# Editing an antibody Fv against a Paenisporosarcina monooxygenase

The target is the antibiotic biosynthesis monooxygenase from Paenisporosarcina.

Target sequence: MIIIHAKFQLQADQEQAFLEEIRQLITGSRAESANFSYDLMKDTENEYVYTMVEVWADLAGVESHNKSDHYISFVGKAPQYLARPLDVKVYESKEI

Starting Fv, with its heavy chain (HC) and light chain (LC) each numbered sequentially: VH: EVQLVESGGGLIQPGGSLRLSCAASGLNILFFYESWVRQAPGKGLEWVSVLWNGVYTFYAGSVKGRFTISRDNSKNTLYLQMNSLRAEDTAVYYCARNLYNYYMDVWGQGTTVTVSS VL: DIQMTQSPSSLSASVGDRVTITCRASQSIYAYLNWYQQKPGKAPKLLIYAADELKSGVPSRFSGSGSGTDFTLTISSLQPEDFATYYCQQLINISSSTFGPGTKVDIK

Modelled complex:
């Protein structure tokens, strides 16, 4: 089981555009058979900071996701919304 | 540890072709950003090409139409097909990869291409 | 294309010196700036990403700062192994990237 934390640090004037655009990514990602969850979390202490918390069956599922039209479309536009580069952490995990 | 090993460099005449290879060892996972960077003798680093998310390809203006970046997923190997080589293409060619971030944290040791008559 | 400049082009320094290298972009790149170290005959090594994030395993004497167009790499106390050439790189657009021309740091 693979957990991903993808941190978005937005330009202050791009938050609404980001939230509108990322809905397609969320919808497409949740429809993938290897996706267990795909949830956008707002940081309550840091303005304009969001983290996508993702749970995937395995690395093959993550690979398929990274090649998807919804992922590529969003990531290609991401610099328009971000004040800092996307920061991604990947964990191999087991639910206990 | 991920290690990258370039090969396929050599001496070639102007107008010739070479294919560079970059084989990955250690981790067998998808790279988000896969690139070629070159360095002419005594010069700085020059970005050449990128394969983004295994799907989209982009090229520096100086090589567009002559070079082709590609990947063989079964061999976990990145390629640079270089056609119509010119003297100004003489350089050490590095491959560099990143798993999920917009920076190049894994580099090969480079392979040398010399284009000379 | 986004042009990158670095200053100085070279410098001479002694072990223990504080070294400051600047990088300037022709337009805003926000924090999409990386710093690399390269020693003769070696591949570049990532030091700093996202303008100010220290790569794991890189000594804490290295630091980065800046956003927008003006960026700084600082070495607080130069060590013998720090004599190298330093490059900045912008990667705001996935379709193109630009390295700065480099700053050579030599033994005085």

The structures and the effect of every edit are computational predictions rather than measurements.

## 1. LC Tyr32Val

What happens when LC Tyr32Val puts a small, branched side chain in place of an aromatic ring in CDR-L1?

Prediction: Predicted affinity decreases, so the starting design is kept. The tyrosine lies against target Pro79, Arg84 and Pro85, whereas valine no longer reaches Pro79. HC Asn53 and HC Tyr56 gain contacts with a target helix, but these apparently cannot make up for the missing ring.

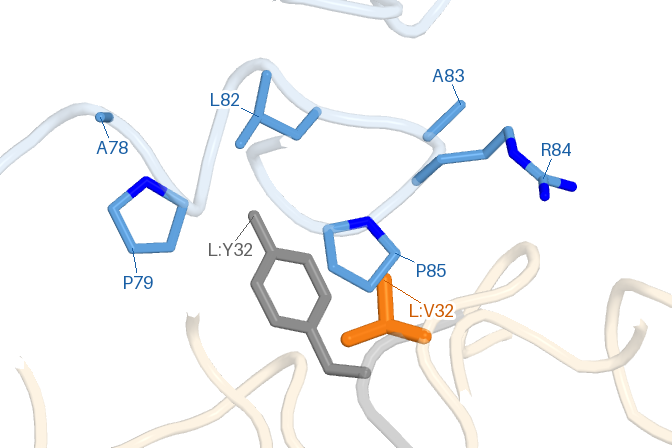
LC Tyr32Val near target Pro79, Arg84 and Pro85, with the old side chain gray, the new one orange and target residues blue. Only one of the repeated predictions is pictured each time, with dashes for its possible hydrogen bonds; a bond that most other predictions lack is treated as absent in the text.

## 2. LC Tyr30Arg

How does the design respond to LC Tyr30Arg, which brings a long, positively charged side chain to CDR-L1?

Prediction: Predicted affinity increases, and this variant becomes the best design so far. Tyrosine touches target Gln11 and hydrogen bonds to it. Arginine instead bonds to the backbone of target Pro79 and Leu82. Its guanidinium group is a good donor to carbonyl oxygens, which are often exposed where a helix ends, and this probably explains the gain.

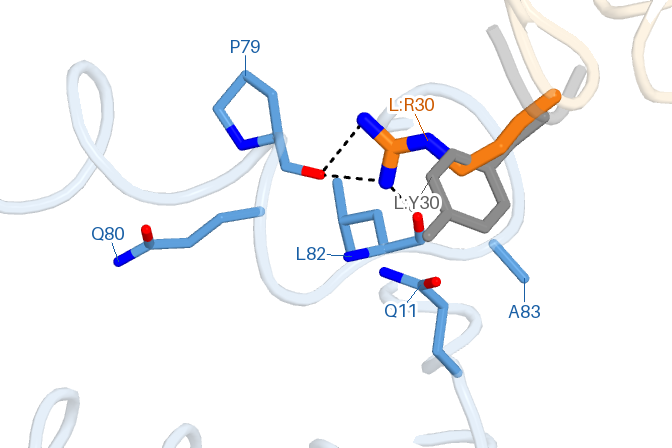
LC Tyr30Arg beside target Gln11, Pro79 and Leu82.

## 3. HC Tyr100Gly

With LC Arg30 carried forward, what follows when HC Tyr100Gly removes a side chain from CDR-H3?

Prediction: The edit lowers predicted affinity and is dropped. Tyrosine rests on Val88 and Val90 in a target strand, while glycine only grazes Val88. New contacts appear elsewhere, including a hydrogen bond from HC Asn73 to target Glu63, but uncovering the hydrophobic valines likely costs more.

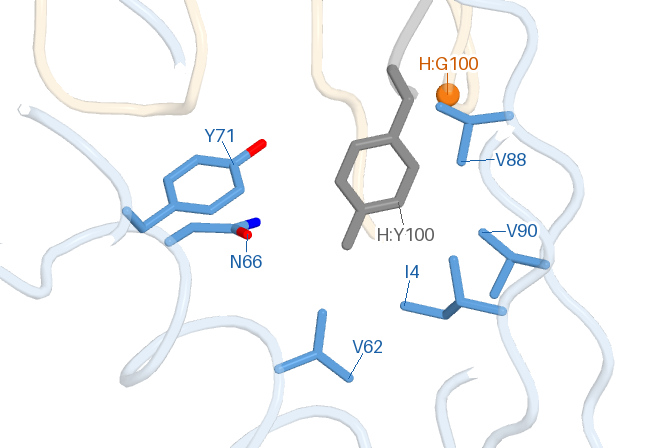
HC Tyr100Gly with target Ile4, Val62, Val88 and Val90.

## 4. LC Tyr32Asn

Where does predicted affinity go when LC Tyr32Asn introduces a short, polar amide?

Prediction: It decreases, and the tyrosine stays. In the best design so far, the ring lies against target Arg84 and Pro85. Asparagine keeps only Pro85, and HC Tyr102 loses its own contact with that proline. A small amide seems a poor substitute for a broad, flat face.

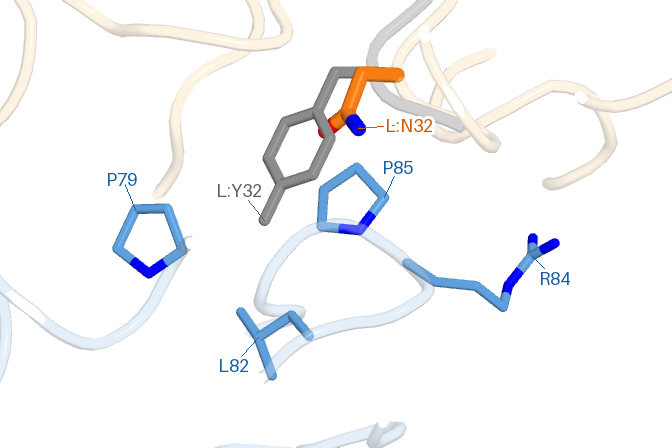
LC Tyr32Asn among target Pro79, Leu82, Arg84 and Pro85.

## 5. LC Tyr49Lys

What is the effect of LC Tyr49Lys, in the framework just before CDR-L2?

Prediction: Predicted affinity is essentially unchanged, and the edit is not kept. Tyrosine only brushes target Asp87 and Lys89, and lysine finds no lasting contact. Having an aspartate nearby on the target does not guarantee a salt bridge, and this position appears peripheral.

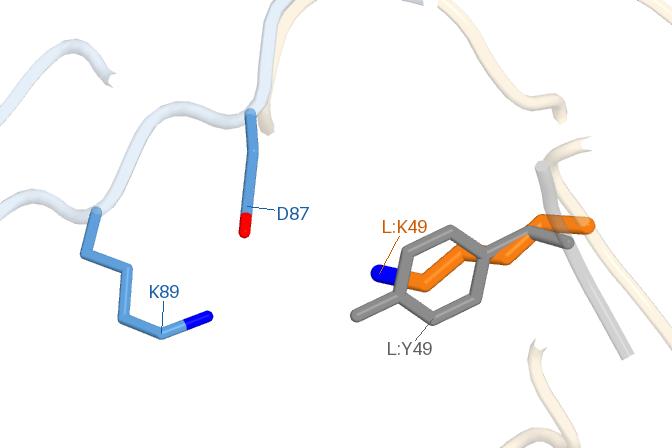
LC Tyr49Lys alongside target Asp87 and Lys89.

## 6. LC Tyr32Glu

How does a negative charge in CDR-L1 fare, introduced by LC Tyr32Glu?

Prediction: Predicted affinity decreases sharply, so the variant is set aside. Tyrosine sits against target Arg84 and Pro85, and one might expect glutamate to pair with the arginine. However, the variant cannot be placed reliably on the target, leaving no new contacts to interpret. Losing the ring and shielding a charge from water are plausible costs.

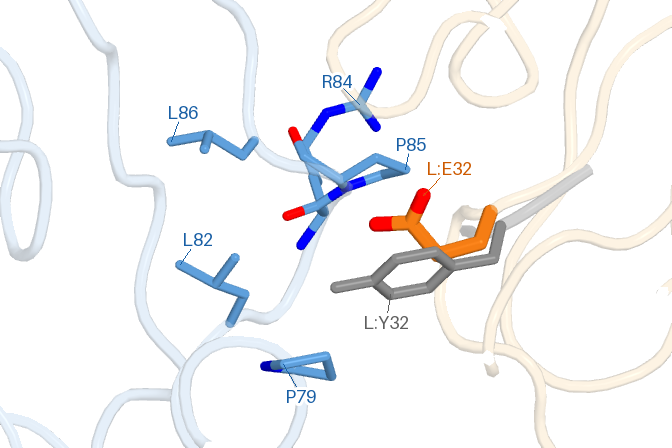
LC Tyr32Glu laid onto the earlier design's pose, near target Leu82, Arg84 and Pro85.

## 7. LC Tyr32Lys

What does LC Tyr32Lys do with a positive charge at the same position?

Prediction: There is a large decrease in predicted affinity, and the edit is dropped. Where tyrosine meets target Arg84 and Pro85, lysine yields no trustworthy model of the complex. Repulsion from the arginine could contribute, but glutamate also fares badly, so the simpler inference is that this site disfavors charge of either sign.

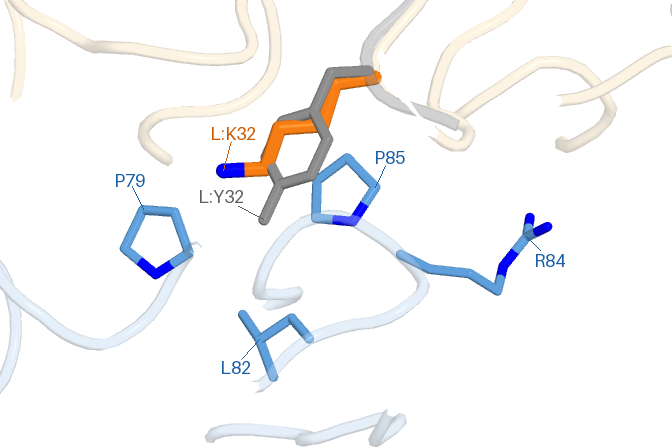
LC Tyr32Lys overlaid on the earlier design's pose, with target Pro79, Leu82, Arg84 and Pro85.

## 8. HC Trp52Val

What comes of trading a bulky indole for a compact aliphatic group in CDR-H2, with HC Trp52Val?

Prediction: Predicted affinity stays about level, and tryptophan is retained. Its contact with target Val75 fades to a glancing one with valine. Meanwhile HC Tyr56 gains a hydrogen bond to the backbone of target Ile72, and HC Tyr102 loses touch with target Pro85. These shifts may cancel, or the indole may contribute little despite its size.

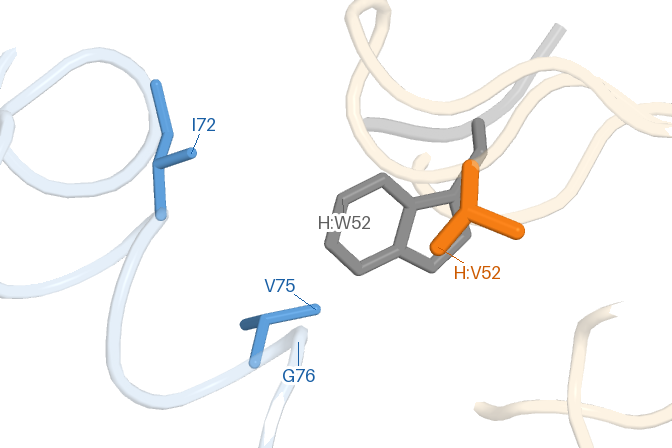
HC Trp52Val next to target Ile72, Val75 and Gly76.

## 9. HC Tyr100Asp

How does CDR-H3 take to the short, acidic side chain of HC Tyr100Asp?

Prediction: Predicted affinity falls, leaving the best design so far in place. Aspartate still meets target Val88 but gives up the tyrosine's contact with Val90. HC Leu30 and HC Asn73 pick up contacts with target Val62 and Glu63, respectively, yet a carboxylate is probably ill suited to the nonpolar valines.

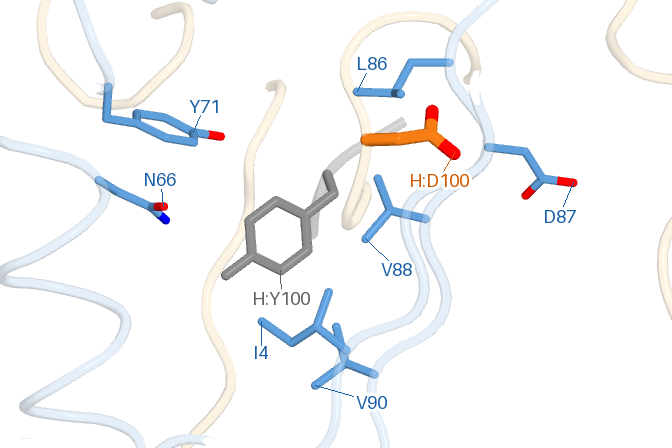
HC Tyr100Asp with target Leu86, Asp87, Val88 and Val90.

## 10. HC Tyr100Ser

What if HC Tyr100Ser offers a small, neutral side chain with a hydroxyl?

Prediction: This variant has lower predicted affinity and is not adopted. Serine touches target Val88 and adds a hydrogen bond to its backbone, but unlike tyrosine it does not reach Val90. The new bond seems to be worth less than the ring's coverage of the strand.

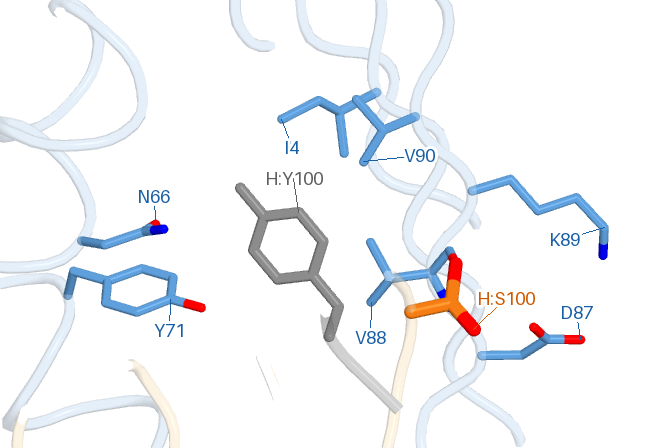
HC Tyr100Ser near target Asp87, Val88, Lys89 and Val90.

## 11. LC Tyr32Phe

What changes when LC Tyr32Phe takes the hydroxyl off this CDR-L1 ring?

Prediction: Predicted affinity increases, and LC Phe32 joins LC Arg30 in the best design so far. Phenylalanine preserves the contacts with target Arg84 and Pro85 and adds Leu82. Taken with the valine, asparagine, glutamate and lysine variants, this suggests a site that prefers a side chain both large and nonpolar.

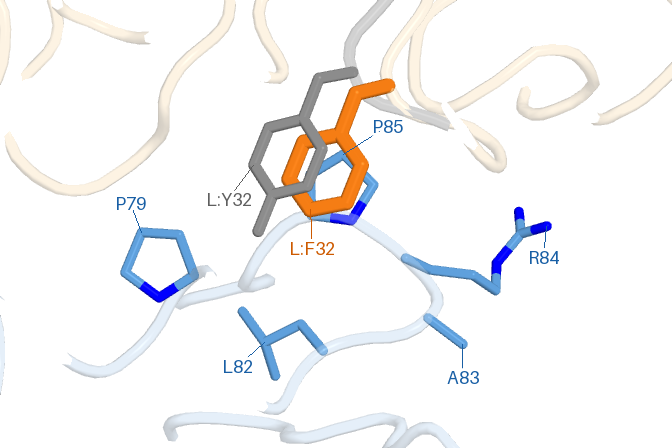
LC Tyr32Phe beside target Leu82, Arg84 and Pro85.

## 12. LC Arg30Ser

On this new background, how does LC Arg30Ser, a shorter and uncharged choice, compare?

Prediction: Predicted affinity drops steeply, so arginine remains. Here arginine lies against target Gln11 while bonding to the backbone of Pro79 and Leu82. Serine merely skims target Leu82 and Ala83, and is presumably too short to make those bonds. Farther away, HC Trp52 loses target Gly76 and HC Phe32 gains target Tyr71.

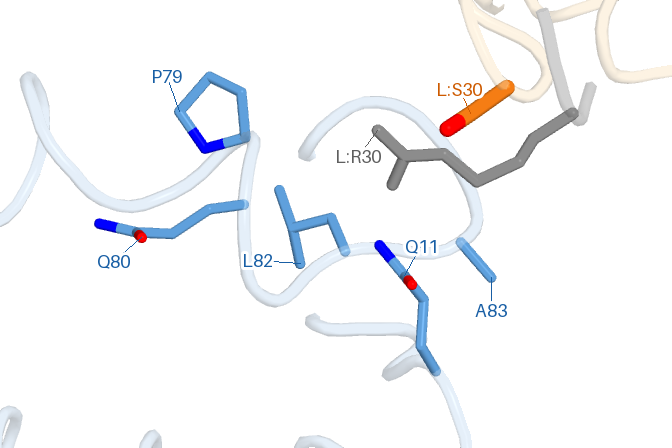
LC Arg30Ser among target Gln11, Pro79, Leu82 and Ala83.

## 13. HC Tyr100Phe

What does removing a hydroxyl do in CDR-H3, through HC Tyr100Phe?

Prediction: There is no appreciable change in predicted affinity, and tyrosine is kept. Both rings cover target Val88 and Val90. The ring therefore seems to do the work, with the hydroxyl neither helping nor hindering much.

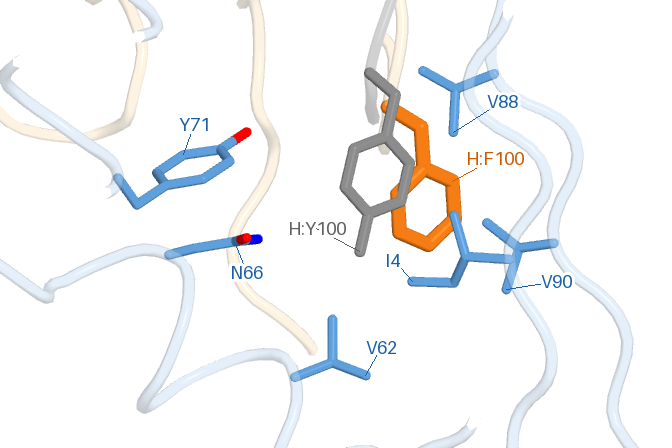
HC Tyr100Phe with target Tyr71, Val88 and Val90.

## 14. HC Tyr100Gly

How does HC Tyr100Gly fare now that LC Phe32 is present?

Prediction: Predicted affinity decreases, as it does without LC Phe32, and the edit is left out. The ring's contacts with target Val88 and Val90 give way to faint ones with Leu86 and Val88. HC Phe32 gains target Asn66, while HC Trp52 loses target Gly76. The improved light chain apparently does not make this ring dispensable.

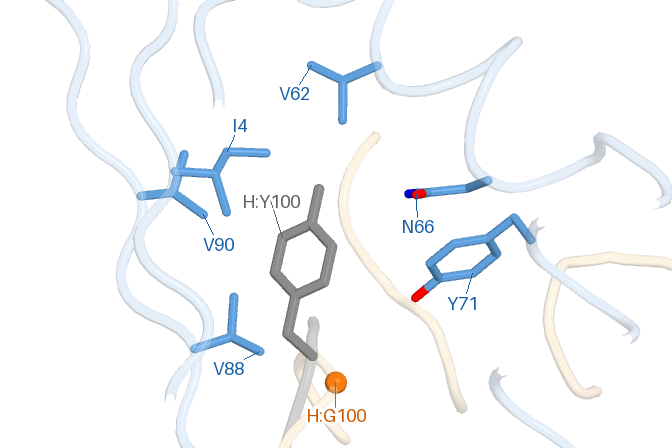
HC Tyr100Gly near target Asn66, Tyr71, Val88 and Val90.

## 15. LC Ala50Glu

What results when LC Ala50Glu adds an acidic side chain to CDR-L2?

Prediction: Predicted affinity goes down, and alanine stays. Both residues touch target Pro85 and hydrogen bond through their backbone to target Arg84. Glutamate adds a salt bridge with that arginine and a hydrogen bond to target Gln9, but it also comes close to target Asp87. Repulsion there may outweigh the gains, especially as LC Asp52 and LC Glu53 already pair with the arginine.

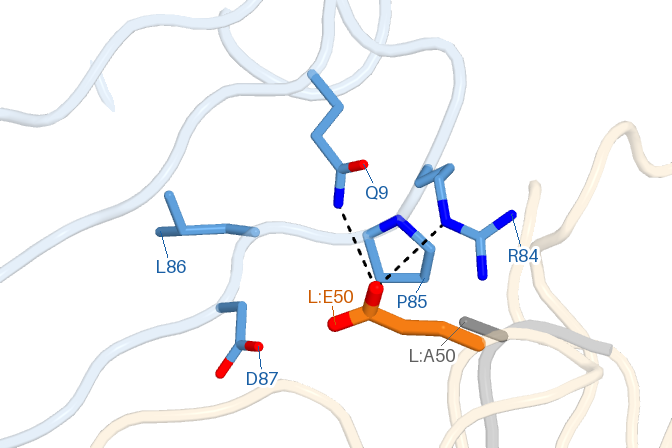
LC Ala50Glu alongside target Gln9, Arg84, Pro85 and Asp87.

## 16. LC Ala31Trp

What happens when LC Ala31Trp replaces a methyl group in CDR-L1 with a large aromatic side chain?

Prediction: Predicted affinity decreases greatly, and the variant is discarded. Alanine touches target Arg84, whereas tryptophan spreads from Leu82 to Pro85 and bonds to the backbone of Ala83. In exchange, HC Asn101 loses its hydrogen bond to the backbone of target Val88, LC Arg30 loses target Gln11, and LC Phe32 loses target Leu82. The added bulk probably pushes other parts of the interface out of place.

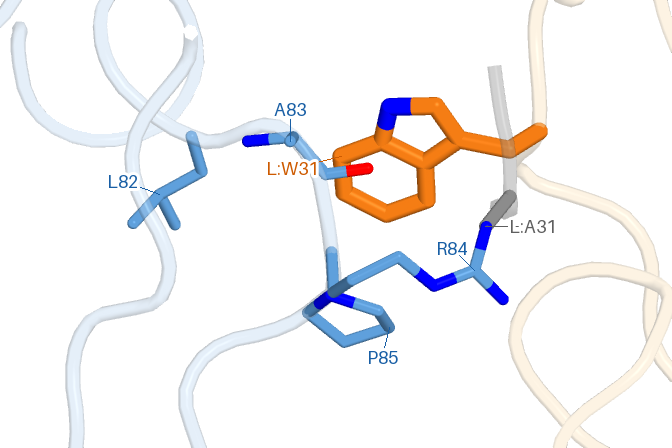
LC Ala31Trp with target Leu82, Ala83, Arg84 and Pro85.

## The resulting design

The best design overall carries LC Tyr30Arg and LC Tyr32Phe, and its predicted affinity is much higher than that of the starting Fv. Its interface is modelled with confidence.

Final sequence: VH: EVQLVESGGGLIQPGGSLRLSCAASGLNILFFYESWVRQAPGKGLEWVSVLWNGVYTFYAGSVKGRFTISRDNSKNTLYLQMNSLRAEDTAVYYCARNLYNYYMDVWGQGTTVTVSS VL: DIQMTQSPSSLSASVGDRVTITCRASQSIRAFLNWYQQKPGKAPKLLIYAADELKSGVPSRFSGSGSGTDFTLTISSLQPEDFATYYCQQLINISSSTFGPGTKVDIK

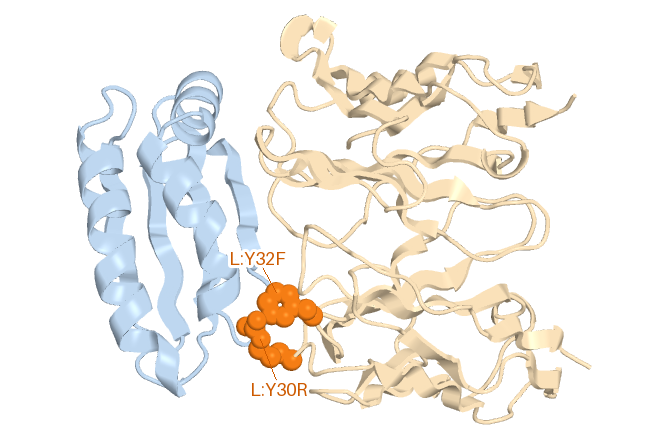
The whole final complex, with the target pale blue, the binder pale orange and the side chains of LC Arg30 and LC Phe32 as orange spheres.

## What this target wants from a binder

Around target residues 79 to 85, the predictions favor a long hydrogen bond donor at LC 30, where arginine reaches the target backbone, and a nonpolar aromatic ring at LC 32, where phenylalanine is the best of those tried. Alanine is preferred over tryptophan at LC 31 and over glutamate at LC 50. LC Asp52 and LC Glu53 form modelled salt bridges with target Arg84, though no variant tests their worth.

Over target Val88 and Val90, the predictions favor an aromatic ring at HC 100, either tyrosine or phenylalanine. Nearby, HC Asn101 bonds to the strand's backbone and HC Tyr102 rests on target Pro85, both likewise untested. CDR-H1 and CDR-H2 meet the target's helices with mostly hydrophobic side chains. HC 52 tolerates valine, as the peripheral LC 49 tolerates lysine.

The predictions argue against small or charged residues at LC 32 and HC 100, a short side chain at LC 30, bulk at LC 31, and extra negative charge near target Asp87. They favor new contacts only where the chemistry matches and the surrounding interface is preserved.